Target, a DUF1150 domain-containing protein from Rhodobacterales: MTQEEVTTTEQKIVYIREVAVDDLPEEVQEQAEGLKTLYAIGGEDGEQLALARDRELAFIVARQNGMEPHSVH

Starting binder, a nanobody (VHH) of 120 residues: DVQLVESGGGLVQPGGSLRLSCAASGFISSIEYMGWFRQAPGKEREFIGSINTRSGSTFYAVSEKGRFTISRDNSKNTLYLQMNSLRPEDTAVYYCAAIRNGPYVFTPYWGQGTLVTVSS

Folding the sequences together gives this model.
């Protein structure tokens, strides 16, 4: 008889929001390669964890790091 | 900079299986994640799943859990999608994606797609 194991993972909630490239440090703006907006992965406390060039990418990065992403404005 | 070439698409009967490949070449040393998406006619592009290229850890969209398996051949820099128990609603263009970890910003690279048609 095979016993099924239920795994529950508590995930850190993060928020994906648009940020204006003009509001970022100059070295970050260089990596935007002409885009006007990027997508920030931020924690519940407002800490910015990462930036991504599109929303779908931000979701992948968050989920691959054990986080639960939600879009916000 | 990074080139992604999908292959393995084609016509398959319902209930059948198909294995897609995505060969990565170019400057791949900083690619941290790879993944699969699909887009059916008239629908938005849908995330299927992803893999961390260093740890091998995978994540799947809930709707696809159990039928699709993502794997990677480290020696050939090739990502695979094994699709089983295919249904007509799986008909779509399947895209490979690679995600570069830059100093500040994660950057995507996309393949051109490979068509999968599930029909009698």
């Amino acid at each position: 008889m095979t016993q099924e194991e239920v795994t529950t993972t508590e995930q850190k909630i993060v928020y994906i929001r648009e940020v204006a490239v003009d509001d970022l440090p100059e070295e970050v703006q260089e990596q935007a390669e002409g885009l006007k907006t990027l997508y920030a992965i931020g924690g519940e406390d407002g800490e910015q964890l990462a930036l991504a060039r599109d929303r779908e990418l931000a979701f992948i990065v968050a989920r691959q790091n054990g986080m639960e992403p939600h879009s916000v404005h | 900079d990074v080139q992604l070439v999908e292959s393995g698409g084609g016509l398959v009967q319902p209930g059948g299986s198909l294995r897609l490949s995505c060969a990565a070449s170019g400057f791949i040393s900083s690619i941290e994640y790879m993944g699969w998406f699909r887009q059916a006619p008239g629908k938005e592009r849908e995330f299927i799943g992803s893999i961390n290229t260093r740890s091998g850890s995978t994540f799947y969209a809930v709707s696809e859990k159990g039928r699709f398996t993502i794997s990677r051949d480290n020696s050939k820099n090739t990502l695979y999608l094994q699709m089983n128990s295919l249904r007509p609603e799986d008909t779509a263009v399947y895209y490979c994606a690679a995600i570069r970890n830059g100093p500040y910003v994660f950057t995507p690279y996309w393949g051109q797609g490979t068509l999968v048609t599930v029909s009698s």

The site comprised a target helix carrying E56, L57, I60, V61, R63, Q64 and N65, the strand and loop from A50 to R53, strand residue L38, and a helical patch of E27, V28 and Q31. The binder met the first helix with Y33 of CDR1, S50 and F59 of CDR2, framework residues F37, R45 and F47, and I99 of CDR3. Further along CDR3, residues 103 to 108 covered the remainder. Numbering runs sequentially along each chain and follows no antibody scheme. All structures and binding outcomes here were computed, not measured.

The first variant, S57R in binder CDR2, left predicted binding essentially unchanged. Serine had only grazed target Q64, and the longer arginine did the same. Elsewhere, binder Y104 lost a backbone hydrogen bond to target Q31 at no evident cost. The starting design remained the current lead.

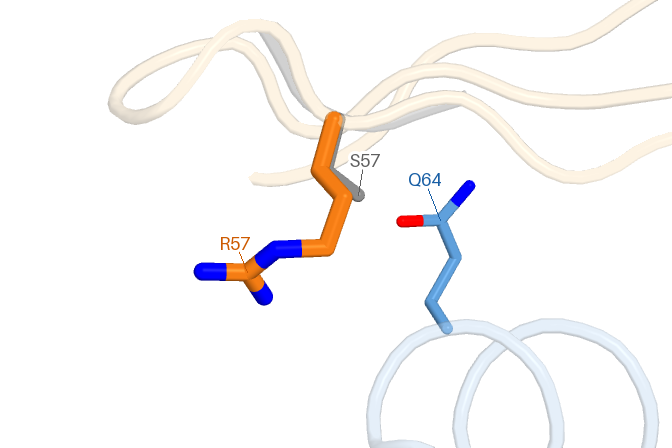
Binder S57R near target Q64, with the old side chain gray, the new one orange and the target blue. Only one of the repeated predictions is pictured each time, with dashes for its possible hydrogen bonds; some don't hold up in repeat predictions, and the text doesn't count them.

V105Y, in CDR3, ranked far higher and became the current lead. Valine had rested against target Q31, L38, L51, A52 and R53. Tyrosine reached further, to target A32 and L35, and hydrogen-bonded to the backbone of Q31. The larger ring probably filled this mostly nonpolar patch better, outweighing the contacts lost by binder P103, Y104 and T107.

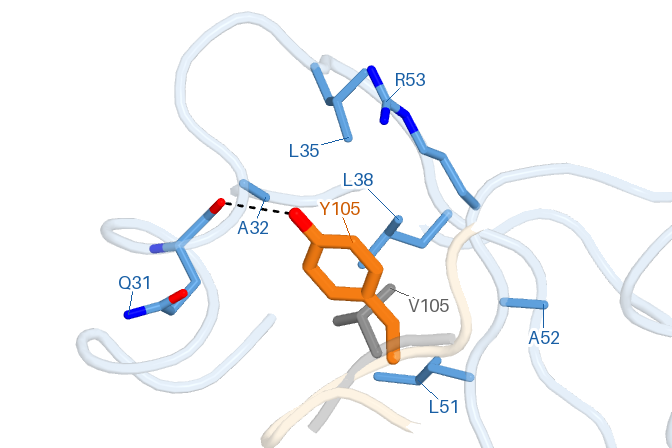
Binder V105Y among target Q31, A32, L35, L38, L51, A52 and R53.

With T58K/I99W/T107W, predicted binding was sharply reduced, and no reliable pose emerged. Binder I99 had packed against target L57 and I60, while both threonines lay at the margin of the interface. Two tryptophans may have crowded the surface around target L57, although the three substitutions could not be judged separately.

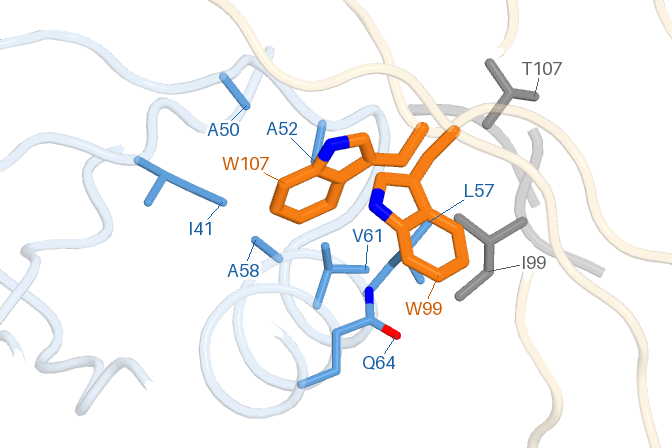
Binder T107W and I99W with target residues including A50, A52, L57 and V61.

Y33V/S50I/F59M was much less likely to bind, by the model, and could not be placed with confidence. In the current lead, binder Y33 hydrogen-bonded to target N65, binder S50 to target Q64, and binder F59 lay against target R63. All three replacements were nonpolar, so the loss of side-chain hydrogen bonds at this polar end of the helix was a plausible cause.

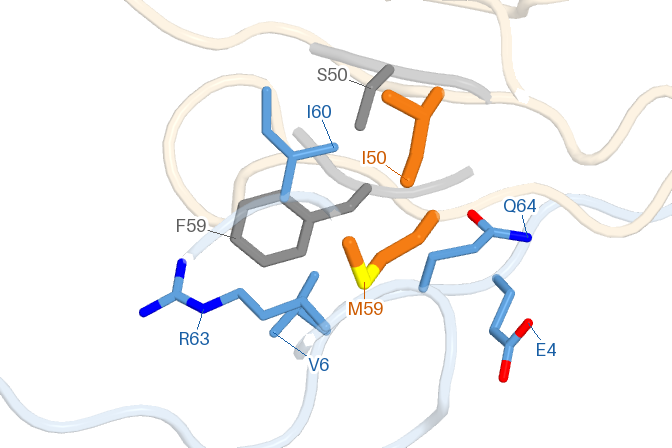
Binder S50I and F59M with target residues including I60, R63 and Q64.

Y105Q ranked far lower, leaving the pose uncertain. Glutamine can form hydrogen bonds, but it lacks the broad ring that had covered target A32, L35, L38 and L51. This suggested that hydrogen-bonding ability alone was not enough in a patch lined with leucines.

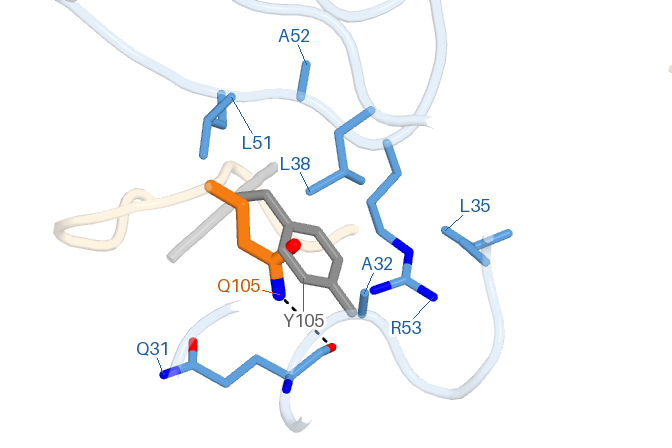
Binder Y105Q with target residues including Q31, L35, L38 and L51.

F106Y was predicted to be helpful and joined V105Y in the current lead. Both rings contacted target A52, L57 and V61, and both residues formed backbone-to-backbone hydrogen bonds with target L51 and R53. Tyrosine also touched target A50. The gain may have come from this added packing, achieved without disturbing the pairing along the strand.

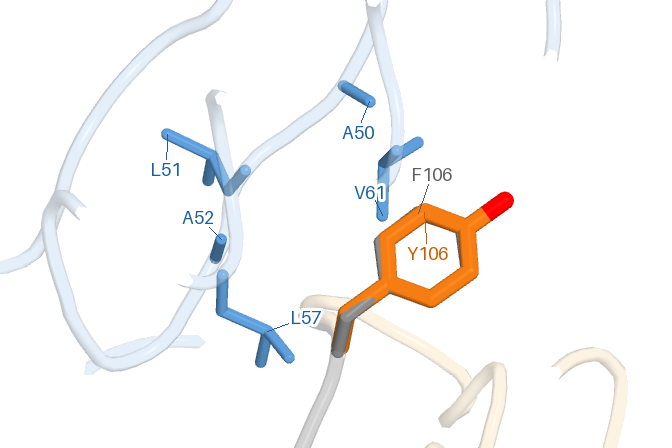
Binder F106Y beside target A50, L51, A52, L57 and V61.

Predicted binding fell steeply for Y33F/Y105P/Y106F, which yielded no dependable complex. Phenylalanine at binder position 33 lacked the hydroxyl needed to bond with target N65. Proline at 105 removed the large ring and restricted the backbone next to the strand pairing, while 106 returned to its earlier residue. Any of these could have contributed.

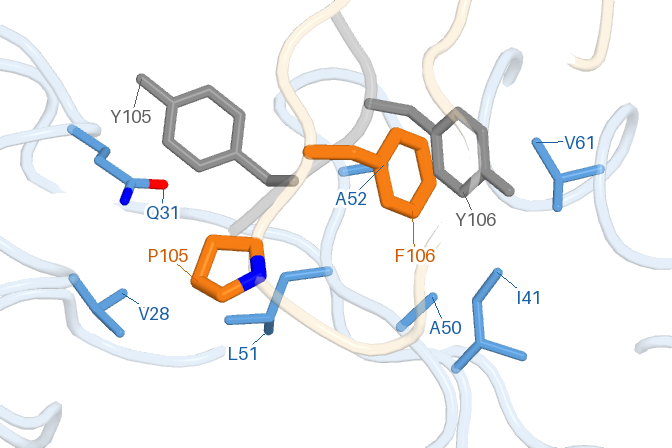
Binder Y105P and Y106F with target residues including Q31, L51, A52 and V61.

On its own, Y33T was predicted to be very harmful. Threonine still met target Q64, but the packing against target V61 and the hydrogen bond to N65 were gone. Although it too carries a hydroxyl, it was probably too short to span the helix surface as tyrosine had.

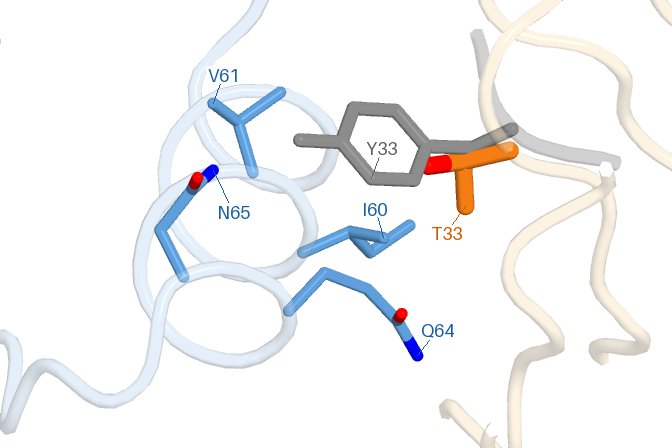
Binder Y33T facing target I60, V61, Q64 and N65.

S50K ranked far below the current lead and gave no trustworthy pose. Serine had held target Q64 through hydrogen bonds, including one involving backbone. A long, charged lysine probably could not fit where that small side chain had approached the helix so closely.

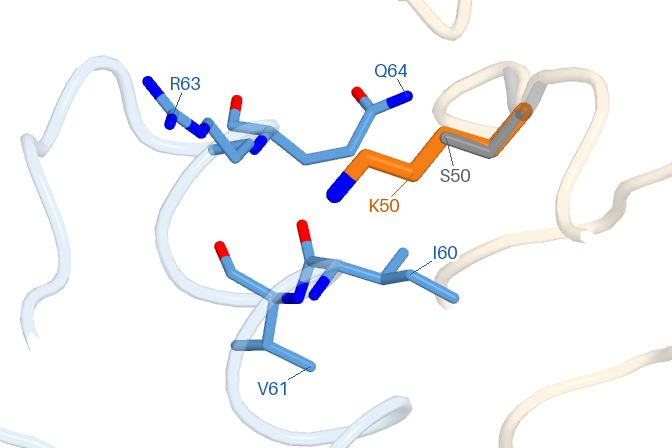
Binder S50K laid onto the earlier design's pose, with target I60, V61, R63 and Q64.

Y33L/N52T/Y105A greatly reduced predicted binding. Leucine preserved packing with target V61 and Q64 but could not bond to N65, and alanine retained only target L51 and A52 from the wide tyrosine footprint. Binder S50 lost its backbone hydrogen bond to target Q64, and binder I99 lost target I60. New contacts from binder T52 to target Q64 and binder T107 to target R53 apparently did not compensate.

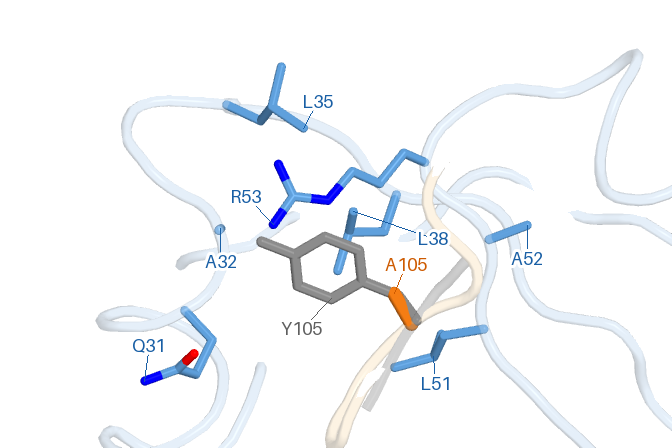
Binder Y105A with target residues including Q31, L35, L38, L51 and A52.

The variant I99L was far less likely to bind, by the model. Isoleucine had bridged target L57 and I60, whereas leucine reached only L57. Binder Y33 picked up target I60 and binder T107 picked up target R53, without rescuing the ranking. Because the two side chains are alike in size and hydrophobicity, the position of the branch seemed to matter.

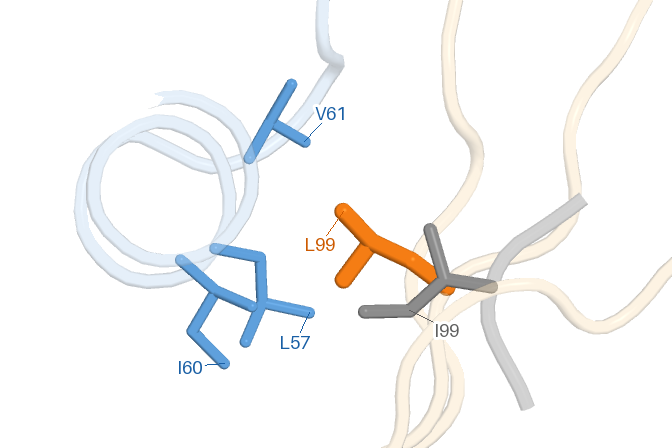
Binder I99L against target L57, I60 and V61.

P103G/Y105I/T107Y ranked much lower. Isoleucine left the patch around target L35 and L38, instead contacting target A50, L51 and V61 and pairing with the L51 backbone. Binder P108 lost target R53 and L57, while positions 103 and 107 stayed peripheral. The pattern suggested that CDR3 had slipped along the strand, perhaps through losing the ring, gaining a flexible glycine, or both.

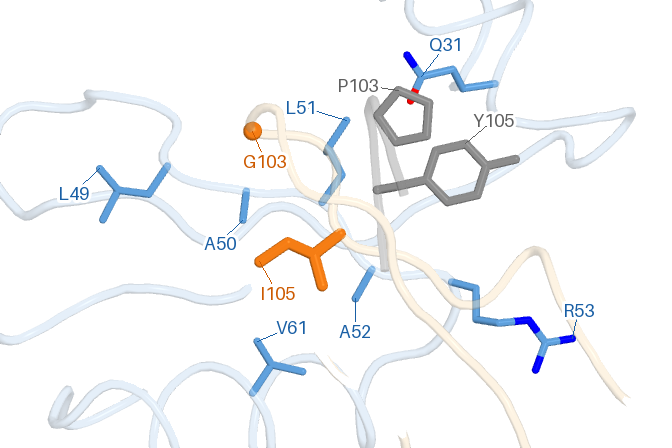
Binder Y105I and P103G with target residues including Q31, A50, L51 and V61.

N101K/Y106F/T107S improved predicted binding and was carried forward, alongside V105Y, as the current lead. The contacts did not explain the gain. Binder position 101 had no stable partner before or after, and serine at 107 skimmed target R53 and L57 as threonine had. Phenylalanine kept the backbone pairing and the contacts with target A52 and V61, but gave up A50 and L57. No single substitution could take the credit.

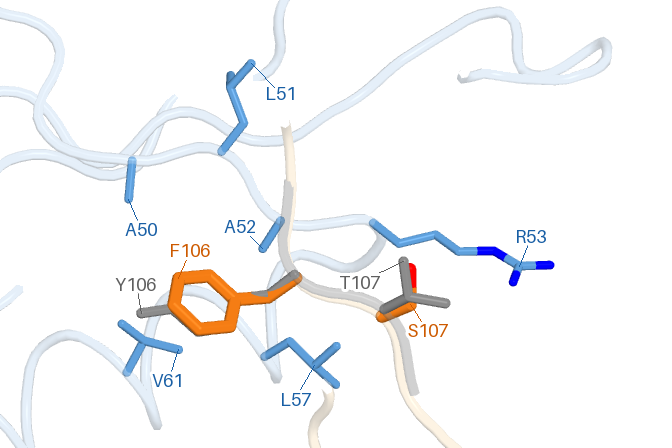
Binder Y106F and T107S beside target A50, L51, A52, R53, L57 and V61.

F59V/F106Y/P108L was predicted to be harmful. Valine kept target R63 and added Q64, and tyrosine regained target L57. Leucine at 108, however, held only target L57 where proline had also held R53. Binder Y33 lost target V61, and binder Y105 lost its packing with target Q31. Removing the rigid proline may have loosened the loop, though this variant did not isolate that effect.

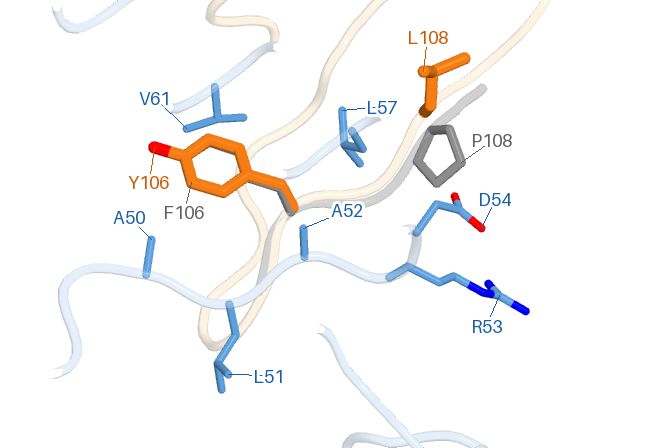
Binder F106Y and P108L with target residues including A52, R53, L57 and V61.

S107N ranked lower, and the pose shifted. Serine had brushed target R53 and L57, whereas asparagine brushed Q31. Binder P103 now met target A50 and paired with the L51 backbone, and binder F59 gained target Q64. In exchange, binder F37 lost target E56 and I60, and binder I99 also lost I60. A residue with little direct contact thus appeared to influence how the whole nanobody sat on the helix.

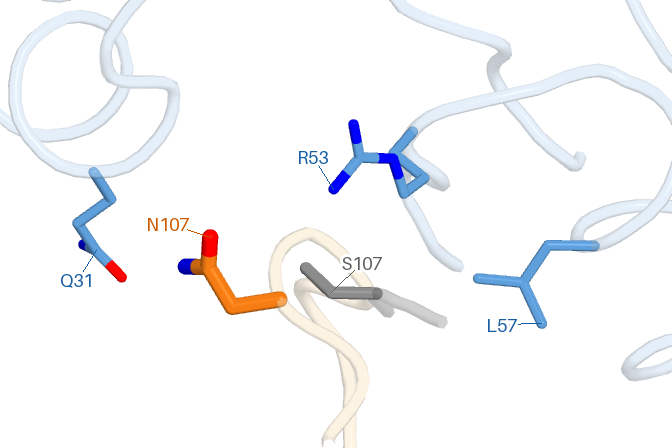
Binder S107N near target Q31, R53 and L57.

For F59R/Y104V/F106V, predicted binding was severely reduced and no convincing pose was found. Three aromatic residues went at once: binder F59 from target R63, binder Y104 from target E27, V28 and Q31, and binder F106 from target A52 and V61. The valines probably covered too little surface, and the new arginine may have been repelled by target R63.

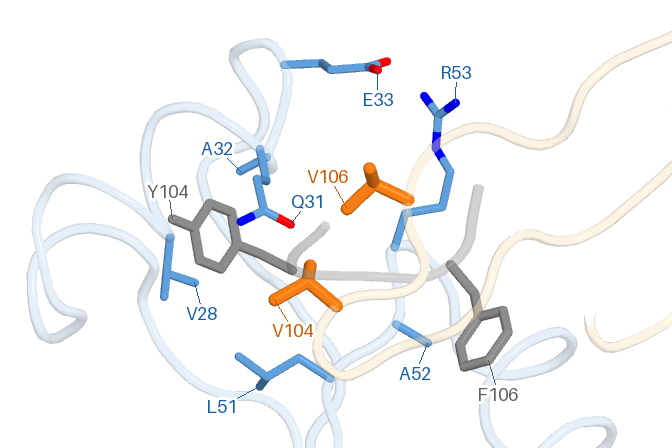
Binder F106V and Y104V with target residues including V28, Q31, L51 and A52.

F59V alone was predicted to be harmless, ranking about level with the current lead, and was not kept. Valine maintained the contact with target R63 and added Q64, so a ring seemed unnecessary here. This pointed to F106Y, P108L or the combination of substitutions as the source of the earlier decline with F59V/F106Y/P108L.

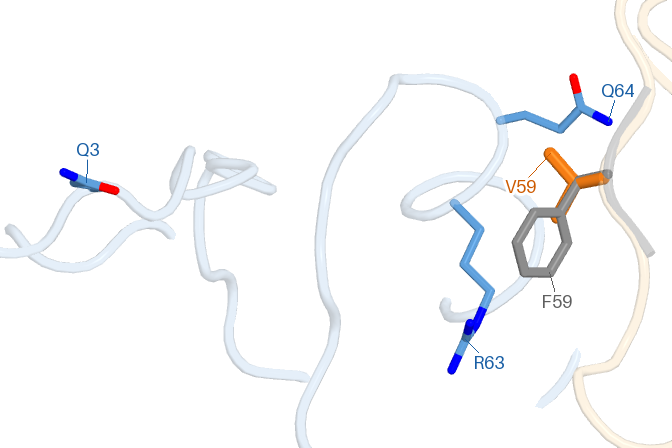
Binder F59V with target Q3, R63 and Q64.

I99R/Y104I/F106T ranked far lower, with no reliable placement on the target. Arginine brought a charge to the position that had faced nonpolar target L57 and I60. The other substitutions removed the rings that had lain against target V28 and Q31 on one side and A52 and V61 on the other. Both the charge and the lost packing were plausible causes.

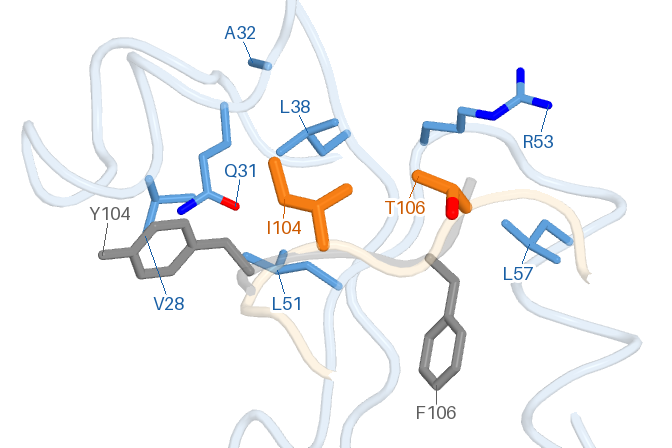
Binder Y104I and F106T with target residues including V28, Q31, L51 and R53.

The best design overall was N101K/V105Y/T107S, with position 106 back at its original phenylalanine. It ranked far higher than the start and had a confidently predicted interface, although the initial salt bridge between binder R45 and target E56 was no longer among its contacts.

Final sequence: DVQLVESGGGLVQPGGSLRLSCAASGFISSIEYMGWFRQAPGKEREFIGSINTRSGSTFYAVSEKGRFTISRDNSKNTLYLQMNSLRPEDTAVYYCAAIRKGPYYFSPYWGQGTLVTVSS

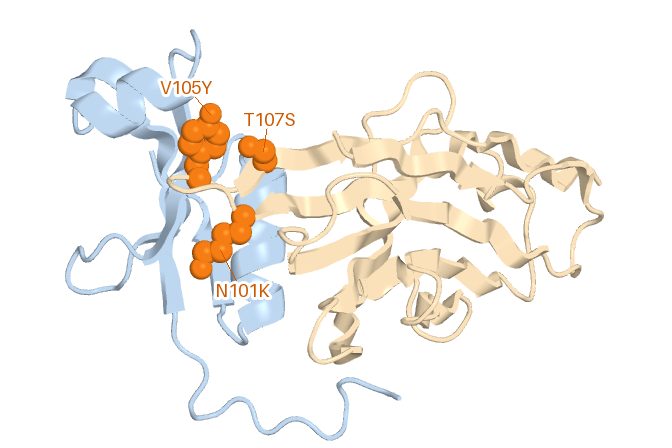
The whole final complex, with the target pale blue, the binder pale orange and side chains that differ from the start as orange spheres.

Against this target, the predictions favored an aromatic stretch in CDR3. The clearest preference was for tyrosine at binder position 105, covering target A32, L35, L38 and L51 while bonding to the Q31 backbone. Position 106 suited phenylalanine or tyrosine, with its backbone paired to target L51 and R53. Binder Y104 and P108 packed on either side, though they were only ever replaced in combination with other residues.

Along the target helix, the predictions favored isoleucine at binder position 99 across target L57 and I60, tyrosine at 33 reaching target V61 and N65, and a small hydrogen-bonding serine at 50 for target Q64. Framework F37 and F47, never varied, also covered target I60. Binder position 57 tolerated arginine and 59 tolerated valine, while 107 did better with serine than asparagine. The predictions argued against smaller side chains at 33 or 105, a long charged residue at 50, even a change of branching at 99, and removing several interface rings together.